# Study Guide: A Nanobody Against a Response Regulator Receiver

The target is a response regulator receiver from Verrucomicrobiota. Residues are numbered sequentially along each chain shown.

Target sequence: MNTILLVEDDPACAAMLRTALNTFGHQVVLAPDGKQALRLFDPQSMNVAVVDLMMPEMDGMELIMRLQEREPGVRVIAMTGGGRGKPEAYLRMAERLGAVKSLAKPFPLEALRQAVGECLDA

Starting nanobody sequence: EVQLLESGGGLVQPGGSLRLSCAASGRTLSNYYMGWFRQAPGKGREFVATIKWGDGLTYYGDSVKGRFTISRDNSKNTAYLQMNSLRAEDTAVYYCAAARRLYDILGSGEDPDYWGQGTQVTVSS

Every structure and outcome here is a prediction model's reading of the interface; none of it has been measured in a lab.

## Tyr59 to Leu

Problem: Is this binder improved by Tyr59 to Leu? The incumbent, meaning the best design so far, is the starting nanobody. Its Tyr59 sits in CDR2, the second binding loop, and packs against the target's Met65 and Leu97.

Solution: It appears not; binding is predicted to worsen, and the incumbent stays. The model gives no reliable placement for Leu59, so the contacts cannot explain the result. A likely reason is size: leucine is greasy but smaller than tyrosine and has no aromatic ring to spread over Met65 and Leu97.

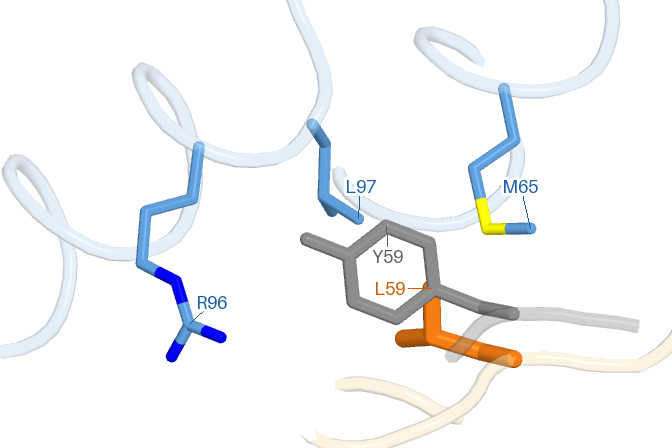
Close-up of Tyr59 to Leu, with the old side chain in gray, the new one in orange and the target's Met65, Arg96 and Leu97 in blue. The close-ups each come from a single predicted structure, whose polar contacts are dashed; the text goes by what most predictions agree on, which may be fewer bonds.

## Lys52 to Phe

Problem: Tell me if Lys52 to Phe compromises binding. In the incumbent, Lys52 of CDR2 lies against the target's Glu62 and forms a salt bridge with it. It also sits near the target's Arg66, which carries the same positive charge.

Solution: Yes, binding is predicted to be badly compromised, and the incumbent stays. Phe52 has no dependable modelled position. The swap removes the positive charge that pairs with Glu62, and phenylalanine cannot replace it. That loss probably outweighs any relief from no longer facing Arg66.

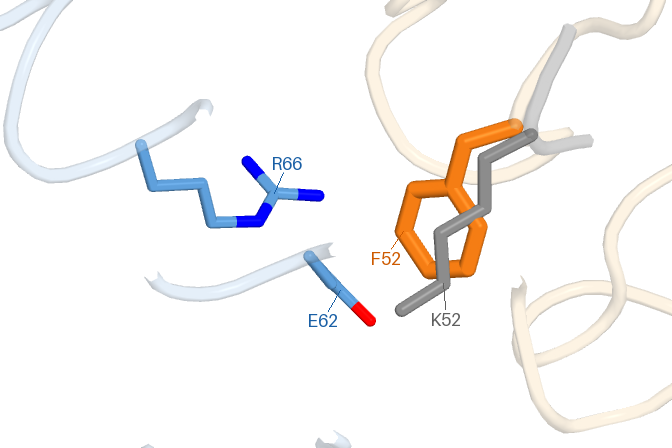
Close-up of Lys52 to Phe, with the target's Glu62 and Arg66 drawn.

## Leu102 to Lys, Tyr103 to Val, Ser108 to Gly

Problem: Quick question: do Leu102 to Lys, Tyr103 to Val and Ser108 to Gly together make the binder bind the target better? All three sit in CDR3. Leu102 packs on the target's Met61, Glu62 and Met65, while its backbone hydrogen-bonds to Asp59. Tyr103 packs on the target's Met54, Asp59, Met61 and Tyr90. Ser108 only grazes Gly85, Ala89, Tyr90 and Met93.

Solution: No, it is predicted to bind far worse, and the incumbent stays. None of the new residues is placed with confidence. One plausible contributor is Lys102, which would bring a charge to the greasy surface of Met61 and Met65, but the swaps came together and the blame cannot be divided.

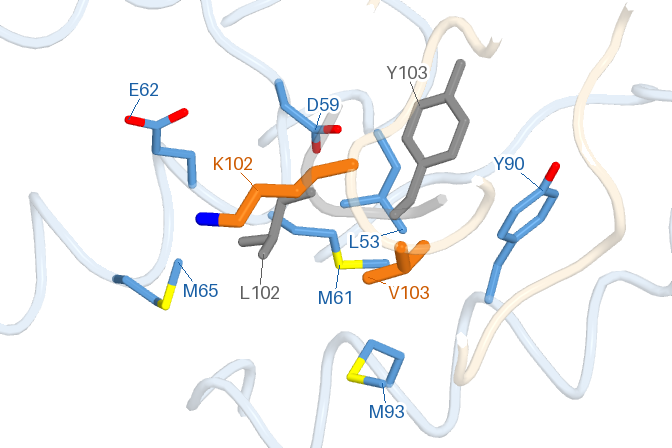
Close-up of Tyr103 to Val and Leu102 to Lys, with the target's Leu53, Asp59, Met61, Glu62, Met65, Tyr90 and Met93 drawn.

## Arg101 to Gly

Problem: Is this binder improved by Arg101 to Gly? Arg101, in CDR3, makes only slight contact with the target's Asp59 in the incumbent.

Solution: It appears not; predicted binding hardly changes, and the incumbent stays. Gly101 touches Asp59 as lightly as arginine did. Elsewhere, the binder's Glu110 loses its side-chain hydrogen bond to the backbone of the target's Arg84. The likely reason for the flat result is that Arg101 was contributing little in this pose, despite a charge opposite to that of Asp59.

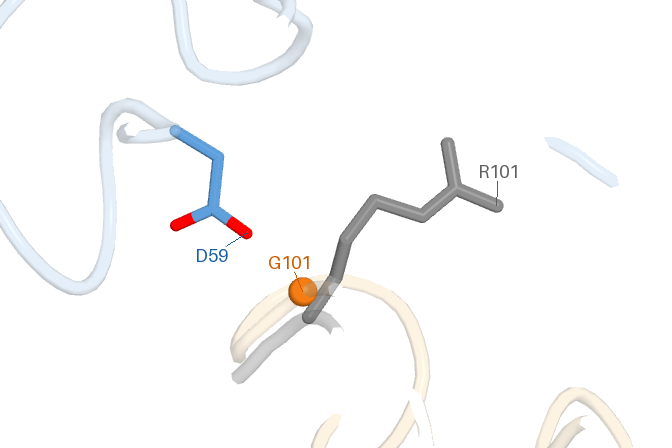
Close-up of Arg101 to Gly, with the target's Asp59 drawn.

## Tyr33 to Arg

Problem: Tell me if Tyr33 to Arg compromises binding. Tyr33 is in CDR1, the first binding loop, and hydrogen-bonds to the target's Glu62.

Solution: Yes, the prediction is a large loss of binding, and the incumbent stays. The model cannot settle on a pose for Arg33. On charge alone, arginine might be expected to suit the acidic Glu62, so charge does not account for the drop. The spot may instead need a flat aromatic ring, which arginine lacks.

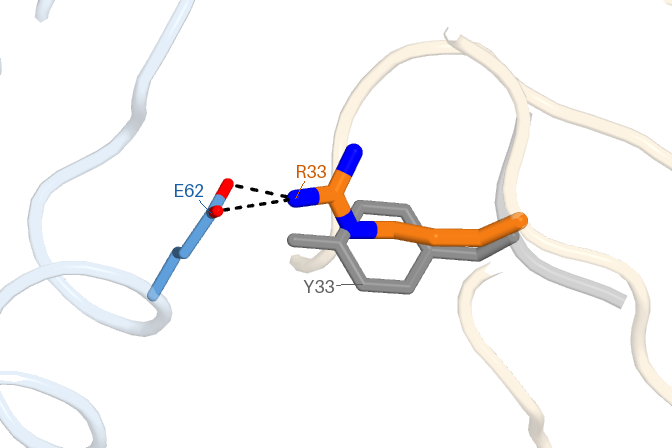
Close-up of Tyr33 to Arg, with the target's Glu62 drawn.

## Asp55 to Pro, Leu102 to Tyr, Leu106 to Gly

Problem: Quick question: do Asp55 to Pro, Leu102 to Tyr and Leu106 to Gly make the binder bind the target better? Asp55, in CDR2, forms a salt bridge with the target's Arg66. In CDR3, Leu102 covers Met61, Glu62 and Met65 and hydrogen-bonds to Asp59 through its backbone, while Leu106 packs on Met93 and Leu97.

Solution: No, binding is predicted to fall sharply, and the incumbent stays. The new residues have no trustworthy positions. Proline has no charge to offer Arg66, and glycine has no side chain to cover Met93 and Leu97, so either could plausibly hurt. The variant does not separate them from each other or from Tyr102.

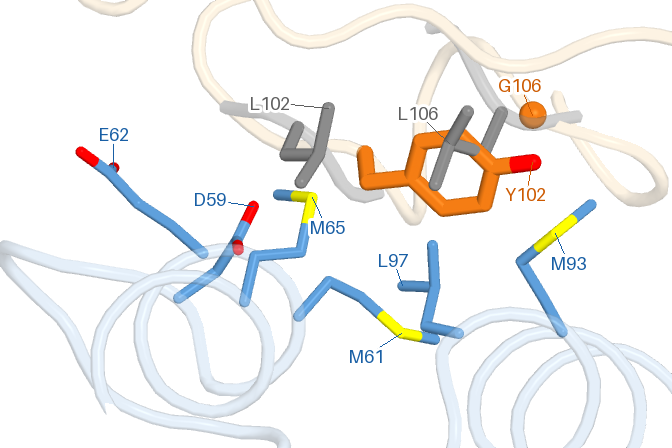
Close-up of Leu102 to Tyr and Leu106 to Gly, with the target's Asp59, Met61, Glu62, Met65, Met93 and Leu97 drawn.

## Leu102 to Val

Problem: Is this binder improved by Leu102 to Val? This time the CDR3 residue changes alone. Leu102 rests on the target's Met61, Glu62 and Met65, with its backbone hydrogen-bonded to Asp59.

Solution: It appears not; binding is predicted to stay about the same, and the incumbent stays. Val102 keeps all of those contacts. Nearby, Ser108 now packs on the target's Met93, while Glu110 again loses its hydrogen bond to the backbone of Arg84. Valine is smaller than leucine but equally greasy, which is probably why it serves as well here.

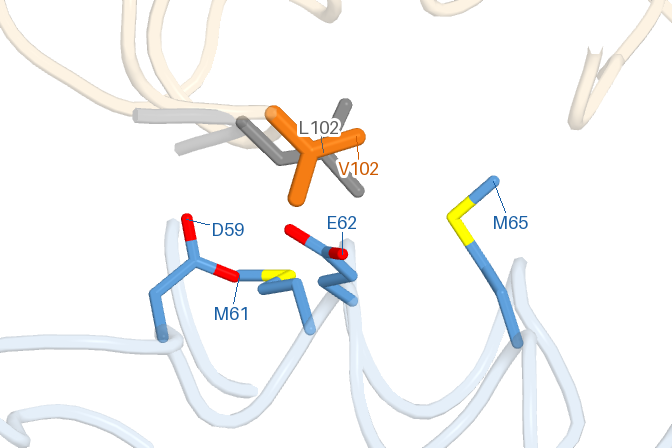
Close-up of Leu102 to Val, with the target's Asp59, Met61, Glu62 and Met65 drawn.

## Tyr33 to Pro, Lys52 to Phe, Leu57 to Pro

Problem: Tell me if Tyr33 to Pro, Lys52 to Phe and Leu57 to Pro compromise binding. Tyr33 hydrogen-bonds to the target's Glu62, and Lys52 packs on that same residue and forms a salt bridge with it, close to Arg66. Leu57, also in CDR2, packs on the target's Met65 and Arg66.

Solution: Yes, binding is predicted to be heavily compromised, and the incumbent stays. No new side chain is confidently placed. Lys52 to Phe is already predicted to be very damaging by itself, so the lost positive charge may explain much of this. What the two prolines add remains unknown.

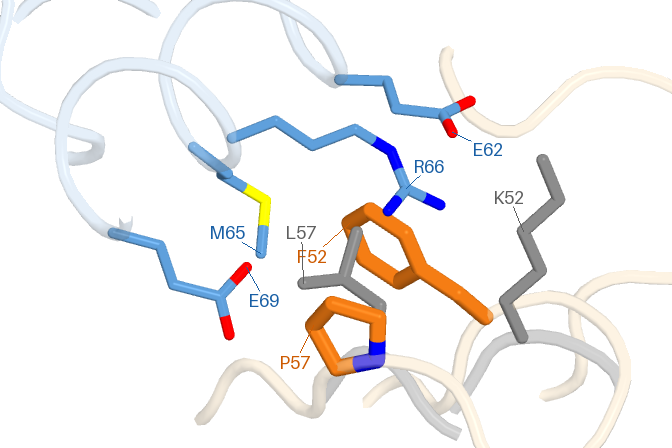
Close-up of Lys52 to Phe and Leu57 to Pro, with the variant laid onto the earlier design's pose and the target's Glu62, Met65, Arg66 and Glu69 drawn.

## Tyr33 to Phe

Problem: Quick question: does Tyr33 to Phe make the binder bind the target better? The swap keeps the aromatic ring in CDR1 but removes the hydroxyl, and with it the means of hydrogen-bonding to the target's Glu62.

Solution: Yes, predicted binding goes up, and Phe33 joins the incumbent. The hydrogen bond is gone, and Phe33 now packs against Glu62. The ring seems to be the useful part of this side chain, and the hydroxyl is apparently dispensable. That also fits the poor prediction for Arg33.

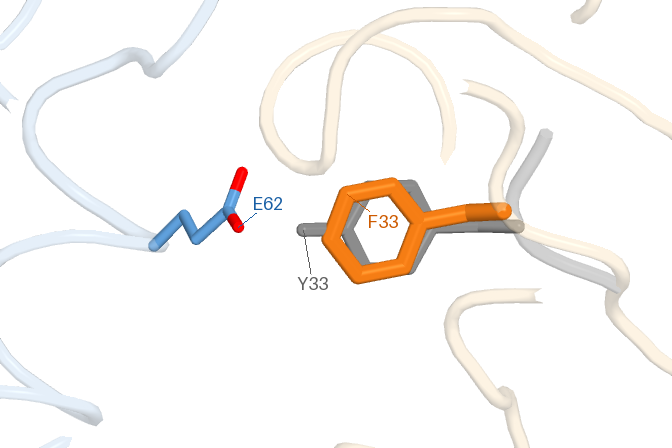
Close-up of Tyr33 to Phe, with the target's Glu62 drawn.

## Asp55 to Asn, Leu57 to Phe, Leu102 to Met

Problem: Is this binder improved by Asp55 to Asn, Leu57 to Phe and Leu102 to Met? In the incumbent, Asp55 forms a salt bridge with the target's Arg66, and Leu57 packs on Met65 and Arg66. Leu102 packs on Met61 and Glu62, with its backbone hydrogen-bonded to Asp59.

Solution: It appears not; binding is predicted to worsen greatly, and the incumbent stays. The model is unsure where any of the new residues lie. Asparagine is close to aspartate in size but uncharged, so losing the attraction to Arg66 is a reasonable suspect. It remains only a suspect, because the three swaps were never separated.

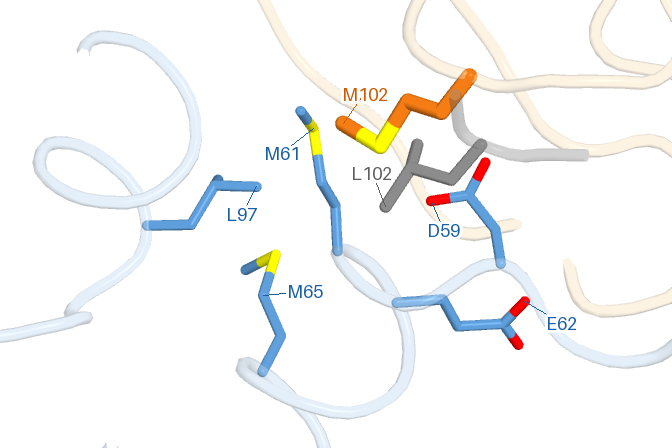
Close-up of Leu102 to Met, with the target's Asp59, Met61, Glu62, Met65 and Leu97 drawn.

## Tyr103 to Ile, Leu106 to Ile, Ser108 to Gly

Problem: Tell me if Tyr103 to Ile, Leu106 to Ile and Ser108 to Gly compromise binding. Tyr103 packs on the target's Met54, Asp59, Met61 and Tyr90, and its backbone hydrogen-bonds to Asp59. Leu106 packs on Met93 and Leu97. Ser108 has a backbone hydrogen bond to Tyr90.

Solution: They don't; they are predicted to strengthen it by a wide margin, and all three enter the incumbent. Ile103 keeps the earlier contacts and adds the target's Leu53. Ile106 covers the same residues as before, while Gly108 has no lasting contact. A compact, greasy side chain at 103 may suit this largely greasy patch, but this variant alone cannot share out the credit.

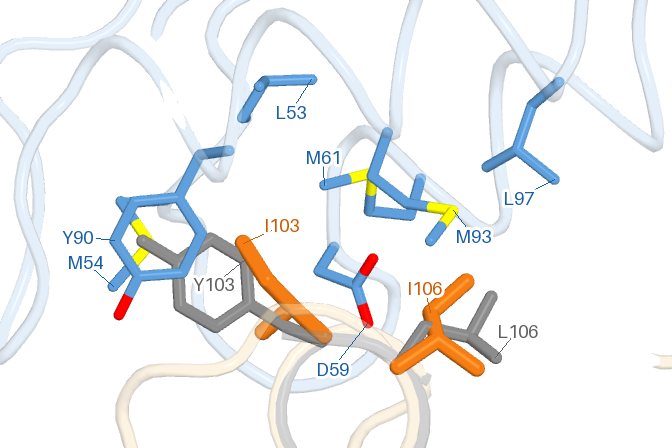
Close-up of Tyr103 to Ile and Leu106 to Ile, with the target's Leu53, Met54, Asp59, Met61, Tyr90, Met93 and Leu97 drawn.

## Tyr59 to Asn

Problem: Quick question: does Tyr59 to Asn make the binder bind the target better? In the current incumbent, Tyr59 packs on the target's Met65, Met93 and Leu97.

Solution: No, it is predicted to bind worse, and the incumbent stays. Asn59 only skims Met65 and Leu97. The surroundings shift too: Arg101 gains Pro56, Ile106 trades Leu97 for Met61, Ile103 loses Tyr90, and Gly108 gains a backbone hydrogen bond to Tyr90. Asparagine is probably too small and too polar to cover this greasy surface.

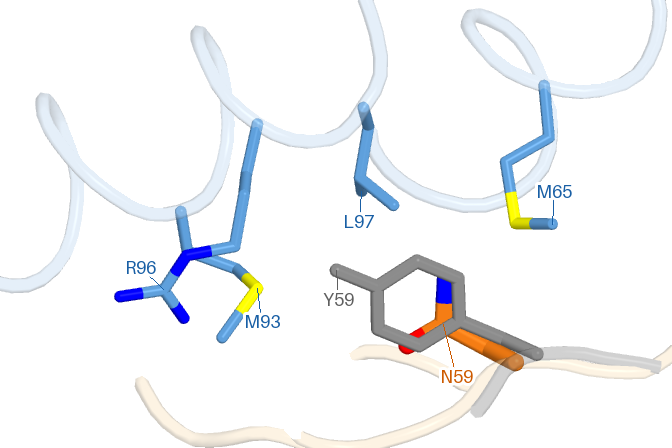
Close-up of Tyr59 to Asn, with the target's Met65, Met93, Arg96 and Leu97 drawn.

## Ile103 to Tyr

Problem: Is this binder improved by Ile103 to Tyr? This restores the starting residue while keeping Ile106 and Gly108. Ile103 packs on the target's Leu53, Met54, Asp59, Met61 and Tyr90, and its backbone hydrogen-bonds to Asp59.

Solution: It appears not; binding is predicted to be far worse, and the incumbent stays. Tyr103 keeps the backbone bond and its packing on Met54, Asp59 and Met61, but loses Leu53 and Tyr90. Ile106 gains Met61. The bulkier, more polar tyrosine seems to fit less well. Because only this position changes, Ile103 is shown to matter greatly to the incumbent's predicted gain.

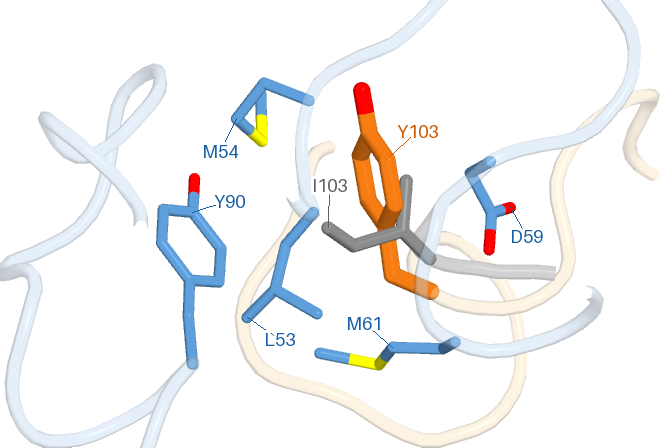
Close-up of Ile103 to Tyr, with the target's Leu53, Met54, Asp59, Met61 and Tyr90 drawn.

## Ile103 to Arg

Problem: Tell me if Ile103 to Arg compromises binding. The swap puts a long, positively charged side chain where isoleucine packs on the target's Leu53, Met54, Asp59, Met61 and Tyr90.

Solution: Yes, binding is predicted to be compromised, and the incumbent stays. Arg103 forms a salt bridge with Asp59 and a side-chain hydrogen bond to the backbone of Met55, and the backbone bond to Asp59 survives. However, the packing on Leu53 and Tyr90 disappears. Arg101 also leaves Asp59, while Ile106 gains Met61 and Gly108 gains a backbone bond to Tyr90. The new polar contacts probably do not repay the lost greasy ones.

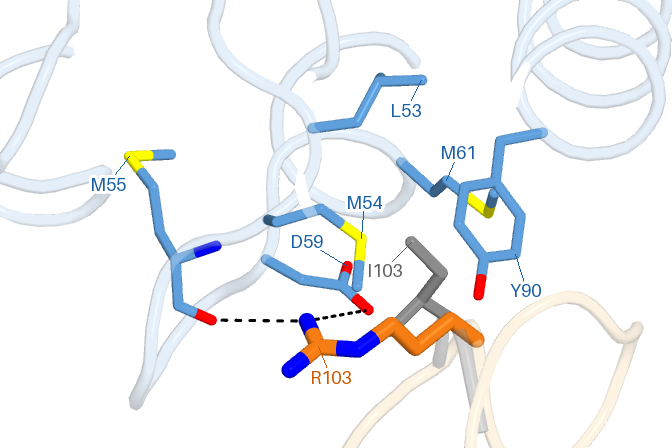
Close-up of Ile103 to Arg, with the target's Leu53, Met54, Met55, Asp59, Met61 and Tyr90 drawn.

## Thr58 to His

Problem: Quick question: does Thr58 to His make the binder bind the target better? Thr58, in CDR2, has only a glancing contact with the target's Met65.

Solution: Yes, binding is predicted to improve, and His58 joins the incumbent. His58 touches Met65 just as lightly as threonine did, so the contacts give no reason for the gain.

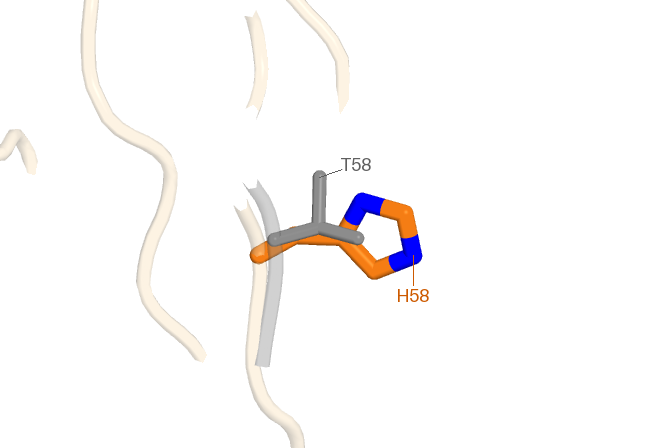
Close-up of Thr58 to His, where no target residue is close enough to be drawn.

## The Resulting Design

The overall best is the incumbent carrying Phe33, His58, Ile103, Ile106 and Gly108, predicted to bind far better than the starting nanobody.

Final nanobody sequence: EVQLLESGGGLVQPGGSLRLSCAASGRTLSNYFMGWFRQAPGKGREFVATIKWGDGLHYYGDSVKGRFTISRDNSKNTAYLQMNSLRAEDTAVYYCAAARRLIDIIGGGEDPDYWGQGTQVTVSS

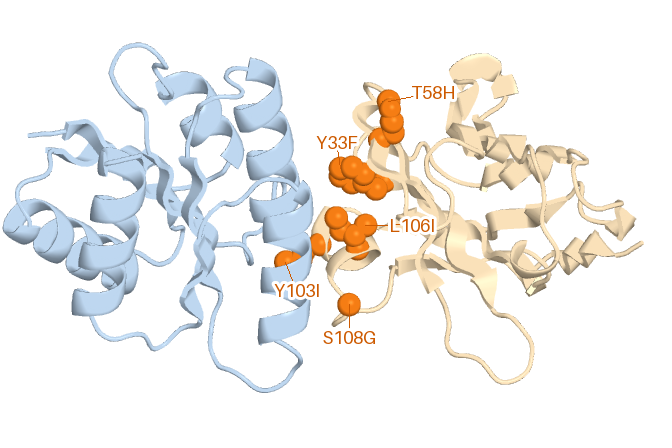
The whole final complex, with the target in pale blue, the binder in pale orange and the side chains that differ from the start shown as orange spheres.

## What This Target Wants From a Binder

The predictions favor greasy side chains over the target's greasy patches, with charges kept where they have partners. Position 103 is the clearest case: isoleucine is preferred, while tyrosine and arginine both lose ground, even though arginine gains a salt bridge. Position 59 favors tyrosine's broad ring over Met65, Met93 and Leu97; leucine and asparagine both fall short.

Near Glu62, position 33 favors phenylalanine, and arginine is best avoided. Position 52 favors lysine, whose charge pairs with Glu62. Position 102 accepts leucine or valine; lysine, tyrosine and methionine appear only in losing combinations, so their own effects are unknown.

The same doubt covers Asp55, which pairs with Arg66, and Leu57, which packs beside it. Keeping both is the cautious choice. Ile106 covers Met93 and Leu97, but its advantage over leucine is untested alone, as is that of Gly108.

Some contacts seem expendable. Glu110's hydrogen bond to Arg84 disappears in variants that hold steady, and Arg101 could become glycine in the starting design at no predicted cost, though that swap is not retried in the final one. His58 is favored for reasons the contacts do not reveal.